Scientist: A lysine sits in a loop at the heart of this site, among helices rich in charged residues. What is the protein, and what antibody faces it?

Colleague: The target is a BAR domain-containing protein from a Deltaproteobacteria bacterium, and the binder is an antibody Fv. Every structure and outcome here is a prediction, untested by experiment.

Scientist: The target sequence is: MSERMKMLKEVAICADKFPKKTESLGGIATEAFGNKHKAQIKSLENIANTALKVSDVLDYIKRQTGKSEQDKRWKSKQLGERLLNEIREHLKKDRDTVCKRLNITAEENHLEVYLLLIREFVRQVVIHYEYEISKL

The starting design is: VH: QVQLVESGPGRVKPSQTLSLTCTVSGDSISRHPSDWNWIRQPAGKELEWIGRIINMAFIEYNPSLKSRVTISVDRSKNEFSLTLNSVTAADTAVYFCGRIQRPLAKAYWGQGTLVTVSS VL: AIQMTQSPSTLSASVGDRVTITCRASQDVNNFLAWYQQKPGKAPKLLIYDADKLASGVPTRFSGSGSGTEFTLTISSLQPDDFASYYCQQEYRGGTFGRGTKVEIK

Predicted complex (target, then binder):
């Protein structure tokens, strides 16, 4: 099995453990955005899919959360803060676990693992959001 | 019809642990995004929020109680529970469990259970 | 912790009166504020969520307004069923209740 295939398998194993968090965050996103404000959570998904650096994803979330009092959707149940915490703390630990398990030491491969985990996490949040919206 | 029922001992001795269970019927606690709350009210006094579980994953506690309180969930029994350690007479109250189903804030409350802390 | 200051603590009113209850948060809670009604020996009943949204099955004489740190519950024409205690609750960080307002018959 190639080193890249081993990496993708380990990322998938971590991602199978996400559903408790991503279901809950998807539910918070349903409360925050409803059916009429899908664009904000979909933009997060698009940024995660195309980001070359983690700060692109974090900065989008920070910008949305810091909006004026009139646009408070990302503050609902601390949605924005919870997403930032998951990325900075929990997915970073998952990255380190994957990299340690596979003896990955190169910085660009650490970044790749981290971005793969972020993409999968955000994808799951959006899927759960869409599923809950479909029940309305 | 969704129904919440509190259960546990009516009396707990000082310094011991109070344990309550909220049994949910008529729906799965995992089916819809919901806030699951514990609140209490001493006789003739105000409502006090104890804590909540948001969507079965994220837990928040009243800061004044956080060192003594644990809220947990058992999905297989469709229950969520309250544990309060080192109780005193000040913990004597009617305890209510509640569900706020989102996004339209549909509220369901138990009828409450009295817990008396005394020797 | 976010503190909620509710006023008045007690209010005497007659059927048909317009009743106004205020709630002030120690910090900005945006619109994450609920209003509850409670009668003696009963569980609280949700009236208003997100500051101004009427909960299902609640009569339209109840309305909420405000954002940030100042909030108001209004009963446009008090009915016999409305003599009860009323509580605000912020839901921005945790779920702190105000101390309540008892609405009594004059």
């Amino acid at each position: 099995m190639s080193e890249r295939m081993k990496m993708l398998k380990e990322v998938a194993i971590c991602a199978d453990k996400f559903p408790k968090k991503t279901e809950s965050l998807g539910g918070i996103a349903t409360e925050a955005f409803g059916n009429k404000h899908k664009a904000q959570i979909k933009s997060l998904e698009n940024i995660a899919n195309t980001a070359l650096k983690v700060s692109d994803v974090l900065d989008y979330i920070k910008r949305q959360t810091g909006k004026s009092e009139q646009d408070k959707r990302w503050k609902s149940k601390q949605l924005g803060e919870r997403l930032l915490n998951e990325i900075r703390e929990h997915l970073k630990k998952d990255r380190d676990t994957v990299c340690k398990r596979l003896n990955i030491t190169a910085e660009e491969n650490h970044l790749e693992v981290y971005l793969l985990l972020i993409r999968e996490f955000v994808r799951q949040v959006v899927i759960h959001y869409e599923y809950e919206i479909s029940k309305l | 019809q969704v129904q919440l029922v509190e259960s546990g001992p009516g009396r707990v001795k000082p310094s011991q642990t109070l344990s309550l269970t909220c049994t949910v019927s008529g729906d799965s606690i995992s089916r819809h995004p919901s806030d699951w709350n514990w609140i209490r009210q001493p006789a003739g006094k105000e409502l006090e929020w104890i804590g909540r579980i948001i969507n079965m994953a994220f837990i928040e506690y009243n800061p004044s109680l956080k060192s003594r309180v644990t809220i947990s969930v058992d999905r297989s029994k469709n229950e969520f529970s309250l544990t309060l350690n080192s109780v005193t007479a000040a913990d004597t109250a009617v305890y209510f469990c509640g569900r706020i189903q989102r996004p339209l804030a549909k509220a369901y409350w138990g009828q409450g259970t009295l817990v008396t802390v005394s020797s | 912790a976010i503190q909620m200051t509710q006023s008045p603590s007690t209010l005497s009113a007659s059927v048909g009166d317009r009743v106004t209850i205020t709630c002030r948060a120690s910090q900005d809670v945006n619109n994450f504020l609920a209003w509850y009604q409670q009668k003696p020996g009963k569980a609280p009943k949700l009236l208003i969520y997100d500051a101004d949204k009427l909960a299902s099955g609640v009569p339209t004489r109840f309305s909420g307004s405000g954002s940030g740190t100042e909030f108001t519950l209004t009963i446009s024409s008090l009915q016999p069923d409305d003599f009860a205690s009323y509580y605000c609750q912020q839901e921005y960080r945790g779920g702190t209740f105000g101390r309540g307002t008892k609405v009594e018959i004059k």

Numbering is sequential along each chain, not by an antibody scheme. With the best design so far as the reference, what does light-chain R93A in CDR-L3 do?

Colleague: It is expected to hurt badly. The arginine lies against target Q78 and forms a salt bridge with target E81. Alanine has neither the reach nor the charge, which probably explains the loss, though the mutant cannot be placed reliably on the target.

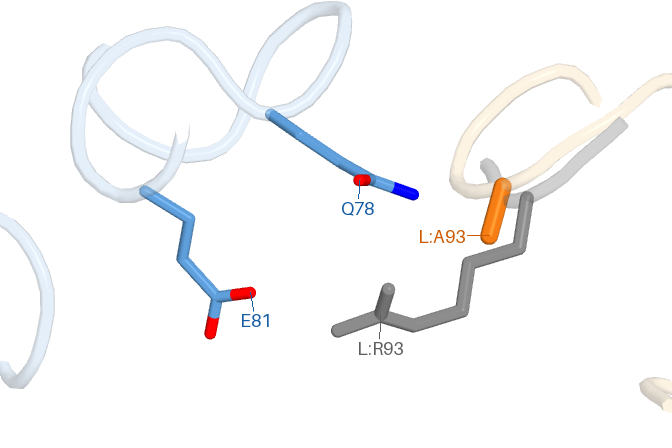
Light-chain R93A near target Q78 and E81, with the old side chain gray, the new one orange and target residues blue. Throughout, dashed lines are the polar contacts of just the one model drawn; the description keeps to bonds found in a majority of the models.

Scientist: What about heavy-chain D35E/R102G with light-chain Y92I?

Colleague: That should also hurt greatly. In the reference, heavy-chain D35 pairs with target K77, the loop lysine, and heavy-chain R102 pairs with target E31. Light-chain Y92 rests on target K75 and makes a backbone hydrogen bond to target Q78. The mutant's contacts are uncertain, and no single substitution can be blamed.

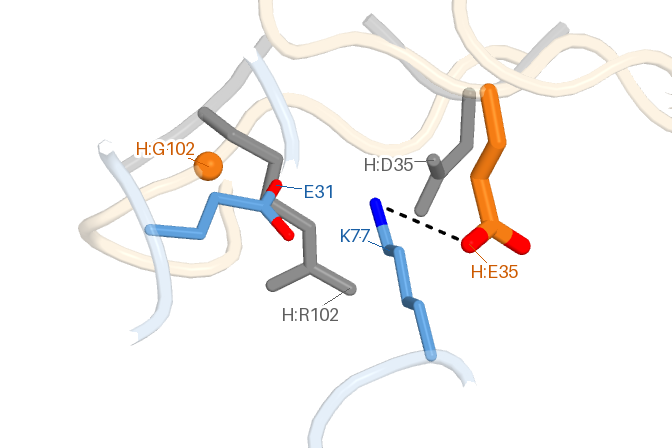
Heavy-chain D35E/R102G with target E31 and K77.

Scientist: How does heavy-chain F58L in CDR-H2 fare?

Colleague: It is expected to hurt. The phenylalanine lies across target K21, S24, L25, I28 and R82. Leucine is hydrophobic too but may be too small to cover that patch; there is no dependable model of the complex to confirm this.

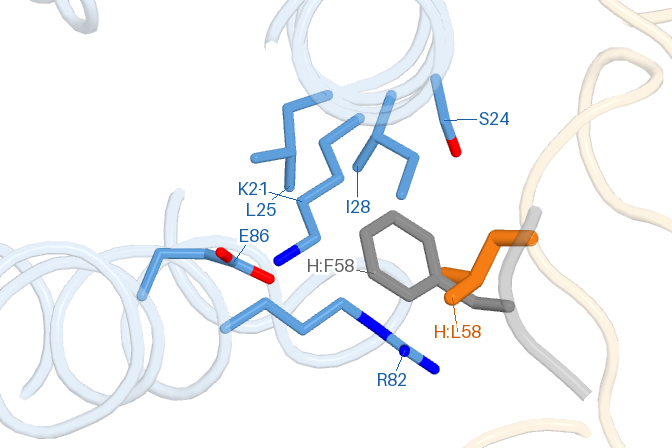
Heavy-chain F58L among target K21, S24, L25, I28 and R82.

Scientist: And heavy-chain F58H?

Colleague: Expect that to hurt a great deal. Histidine keeps a ring, but a smaller, polar one, presumably a poor partner for target L25 and I28. Its placement is unresolved, but together with leucine it suggests that both size and hydrophobicity matter here.

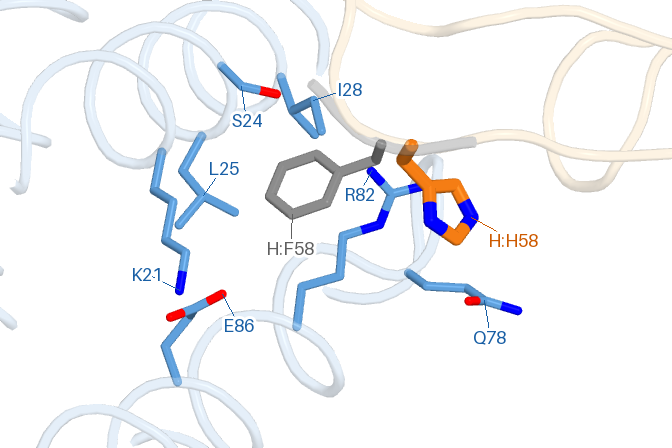
Heavy-chain F58H among target K21, S24, L25, I28 and R82.

Scientist: What happens with heavy-chain R102Y in CDR-H3?

Colleague: The prediction is that it hurts. The arginine sits near the like charge of target K77, but it also forms the salt bridge to target E31. Neutral tyrosine cannot keep that pairing, a possible cause, although where it settles is unclear.

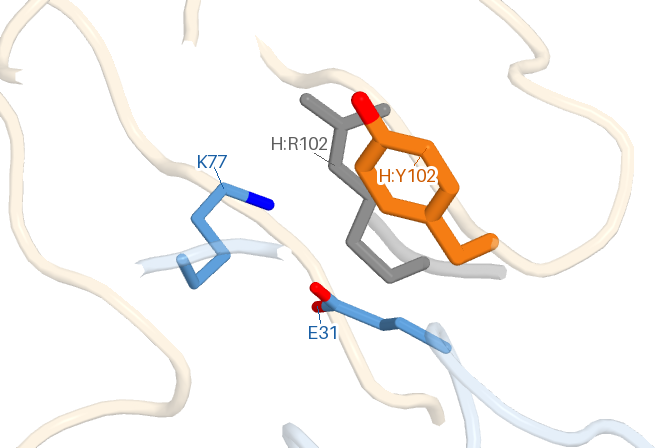
Heavy-chain R102Y beside target E31 and K77.

Scientist: Suppose heavy-chain D35E comes with light-chain Y92F/R93T?

Colleague: Together they are expected to hurt severely. The acid facing target K77 lengthens, the ring on target K75 loses its hydroxyl, and the charge paired with target E81 disappears. That fits the earlier loss of light-chain R93, but without a trustworthy complex or separate mutants, the shares are unknown.

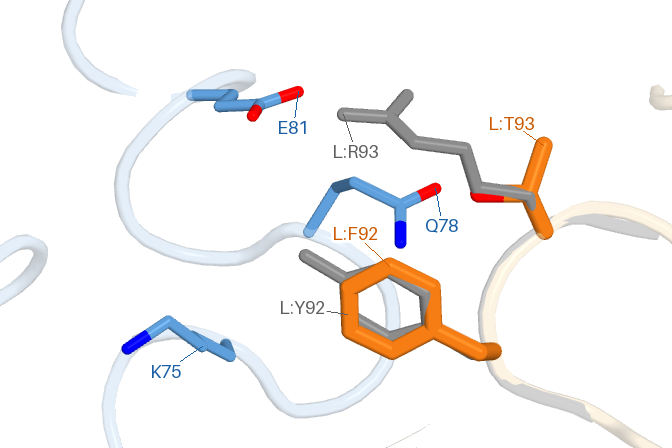
Light-chain Y92F/R93T laid onto the earlier design's pose, with target K75, Q78 and E81.

Scientist: What does heavy-chain P103V in CDR-H3 do?

Colleague: It is expected to help, and this mutant becomes the reference. Proline touches only target L136, whereas valine also reaches target T30 and E31. The branched side chain seems to fill the space against the helix better. The gain comes even though heavy-chain R52 leaves target K77 and heavy-chain R102 loses its salt bridge to target E31.

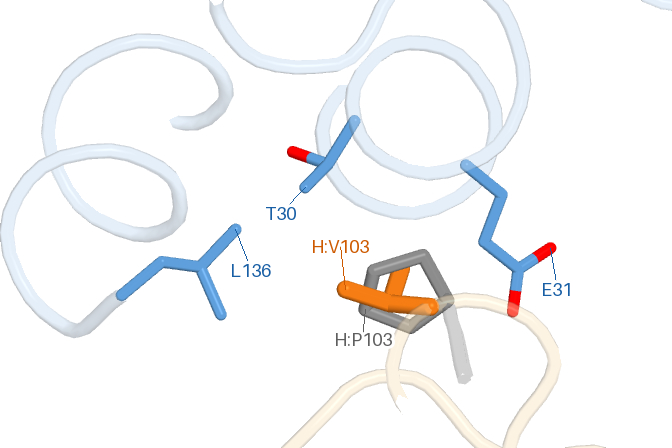
Heavy-chain P103V with target T30, E31 and L136.

Scientist: From there, how about heavy-chain N55R/F58L/V103E?

Colleague: This set should hurt substantially. Heavy-chain R55 gains a salt bridge to target E132 but gives up the asparagine's hydrogen bond to the backbone of target S24. The leucine keeps only target R82 from the phenylalanine's patch, and the glutamate keeps only target L136. Heavy-chain P33 also leaves target G27 and E132, while heavy-chain R102 pairs with target E31 again. The added salt bridges apparently cannot repay the lost packing.

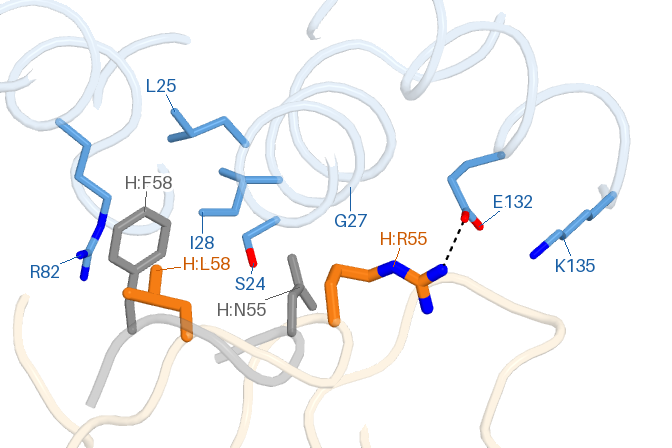
Heavy-chain N55R/F58L with target S24, L25, G27, I28, R82 and E132.

Scientist: And heavy-chain E60R in CDR-H2?

Colleague: It is expected to hurt sharply. The glutamate forms a salt bridge with target R82, and arginine puts a positive charge there instead, so attraction probably turns into repulsion. Heavy-chain N55 gains a backbone hydrogen bond to target S24, but heavy-chain A57 loses touch with target K20, as does light-chain R93 with target Q78.

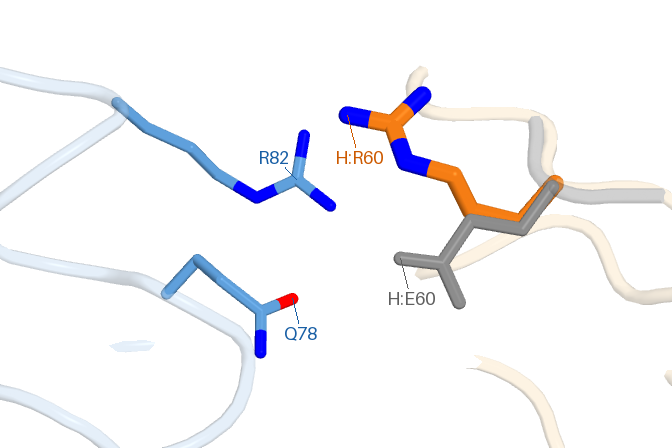
Heavy-chain E60R near target Q78 and R82.

Scientist: What about heavy-chain A57T in the same loop?

Colleague: That one should help, and it joins the reference. Alanine meets only target K20. Threonine extends to target K21 and S24 and hydrogen bonds to the serine, so a slightly larger, polar group appears to suit this helix face. A backbone hydrogen bond to target S24 also shifts from heavy-chain I54 to N55.

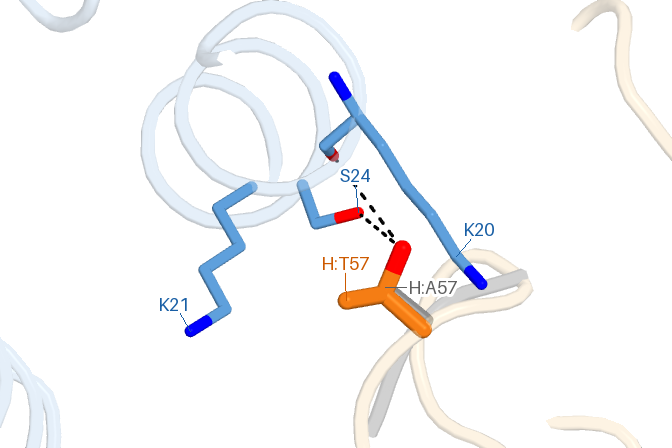
Heavy-chain A57T with target K20, K21 and S24.

Scientist: How does light-chain N30T in CDR-L1 compare?

Colleague: It is expected to make little difference, so the reference stands. Asparagine and threonine both lean on target K72, and either small polar side chain seems adequate.

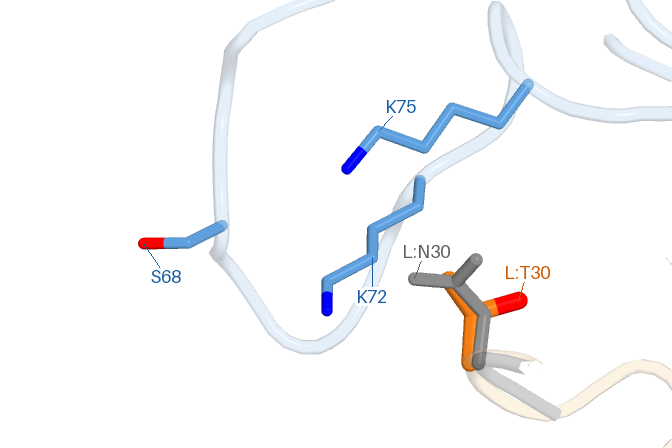
Light-chain N30T near target S68, K72 and K75.

Scientist: What of heavy-chain T57E/R102Y with light-chain F32N?

Colleague: The combination is predicted to hurt. The glutamate stays against target K21 and S24 but loses target K20 and the hydrogen bond to the serine. The tyrosine only grazes target E31 and K77, whereas the reference's arginine hydrogen bonds to target S76. Light-chain F32 covers target K72, K75 and S76, but asparagine just brushes the last of these. Light-chain Y92 also loses its backbone bond to target Q78. Any of these losses could contribute.

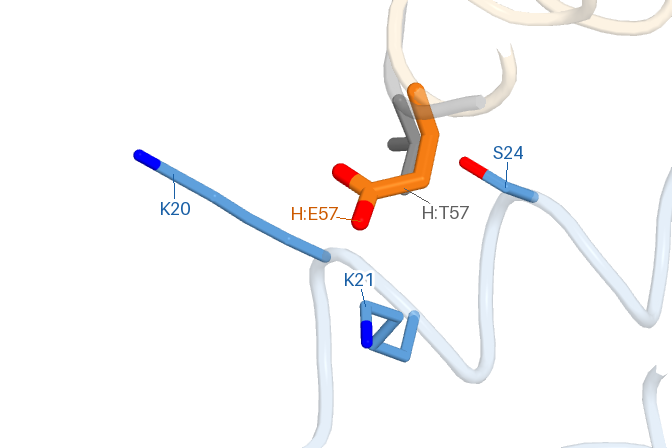
Heavy-chain T57E with target K20, K21 and S24.

Scientist: And heavy-chain R102E alone?

Colleague: It is expected to hurt too. The hydrogen bond to target S76 goes, and the new carboxylate lands close to target E31. An acid might look attractive with target K77 nearby, but it seems to meet repulsion instead.

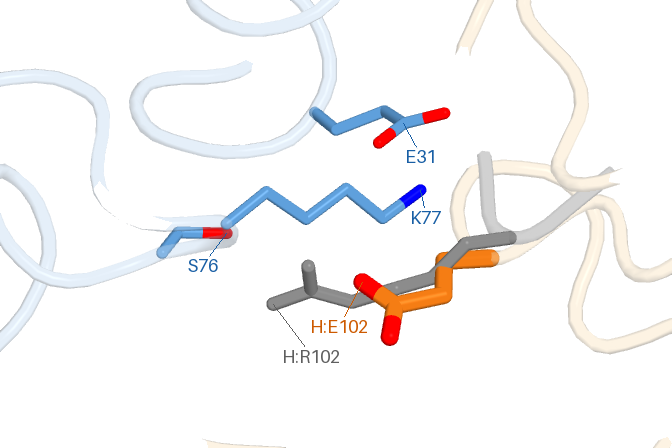
Heavy-chain R102E with target E31, S76 and K77.

Scientist: What comes of heavy-chain W36L/T57D with light-chain N30T?

Colleague: They are expected to help, and all three pass into the reference. The aspartate keeps threonine's packing and its hydrogen bond to target S24 while adding a salt bridge to target K21. Heavy-chain F58 regains contact with that lysine, and heavy-chain N55 loses a backbone hydrogen bond to target S24. Heavy-chain position 36 has no lasting target contact before or after, and light-chain N30T, still on target K72, is neutral alone. The aspartate is thus the likeliest contributor, though an indirect effect of the leucine remains possible.

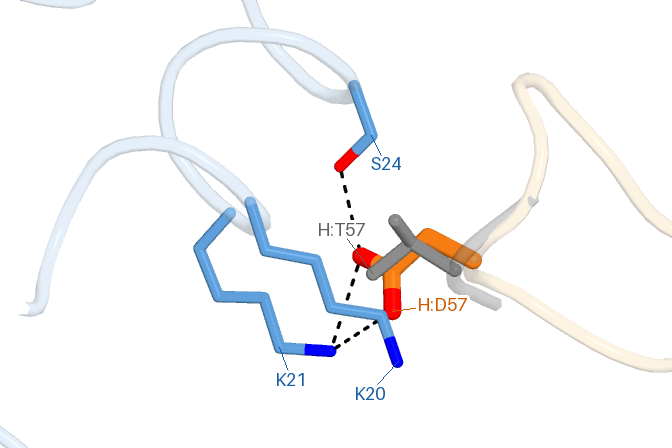
Heavy-chain T57D with target K20, K21 and S24.

Scientist: What does heavy-chain R31K in CDR-H1 do?

Colleague: Essentially no change is expected, and the reference keeps arginine. That residue now only skims target K135, and lysine makes no consistent contact, so there is probably little to lose.

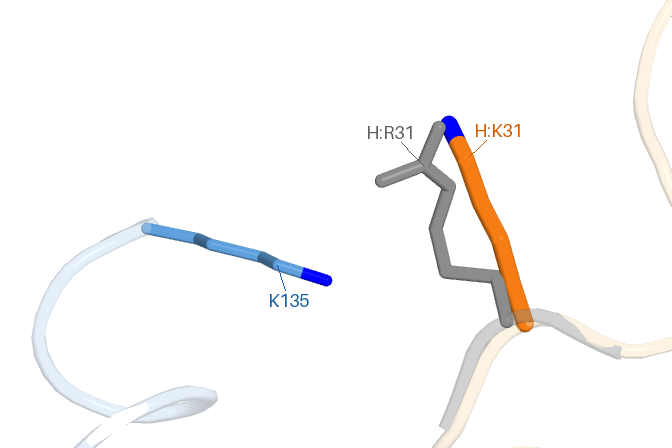
Heavy-chain R31K near target K135.

Scientist: Which design comes out best overall?

Colleague: The one carrying heavy-chain W36L/A57D/P103V and light-chain N30T. It is predicted to be far better than the start, and its interface is modelled with confidence.

Its sequence is: VH: QVQLVESGPGRVKPSQTLSLTCTVSGDSISRHPSDLNWIRQPAGKELEWIGRIINMDFIEYNPSLKSRVTISVDRSKNEFSLTLNSVTAADTAVYFCGRIQRVLAKAYWGQGTLVTVSS VL: AIQMTQSPSTLSASVGDRVTITCRASQDVTNFLAWYQQKPGKAPKLLIYDADKLASGVPTRFSGSGSGTEFTLTISSLQPDDFASYYCQQEYRGGTFGRGTKVEIK

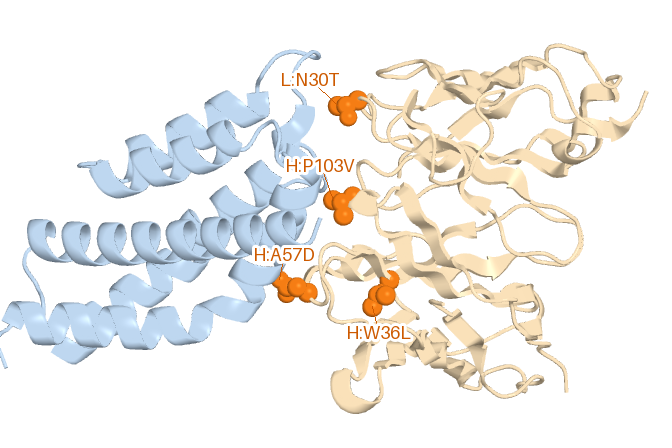
The whole final complex, with the target pale blue, the binder pale orange and side chains that differ from the start as orange spheres.

Scientist: So what does this target want from a binder?

Colleague: The predictions favor close packing surrounded by matched charges. On the heavy chain, that means phenylalanine at 58 over target L25 and I28, and valine at 103 against target T30, E31 and L136. Heavy-chain 57 suits a short polar side chain that bonds to target S24, with aspartate also pairing with target K21. They favor an acid at heavy-chain 60 for target R82, arginine at light-chain 93 for target E81, and arginine at heavy-chain 102, although its contacts vary.

The best design also keeps heavy-chain D35 on target K77 and the light-chain aromatics F32 and Y92 around target K75, but none of these is varied alone. Light-chain 30 and heavy-chain 31 tolerate conservative substitutions. The predictions disfavor a smaller or more polar residue at heavy-chain 58, a positive charge facing target R82, an acid at heavy-chain 102, and trading broad packing for a new salt bridge.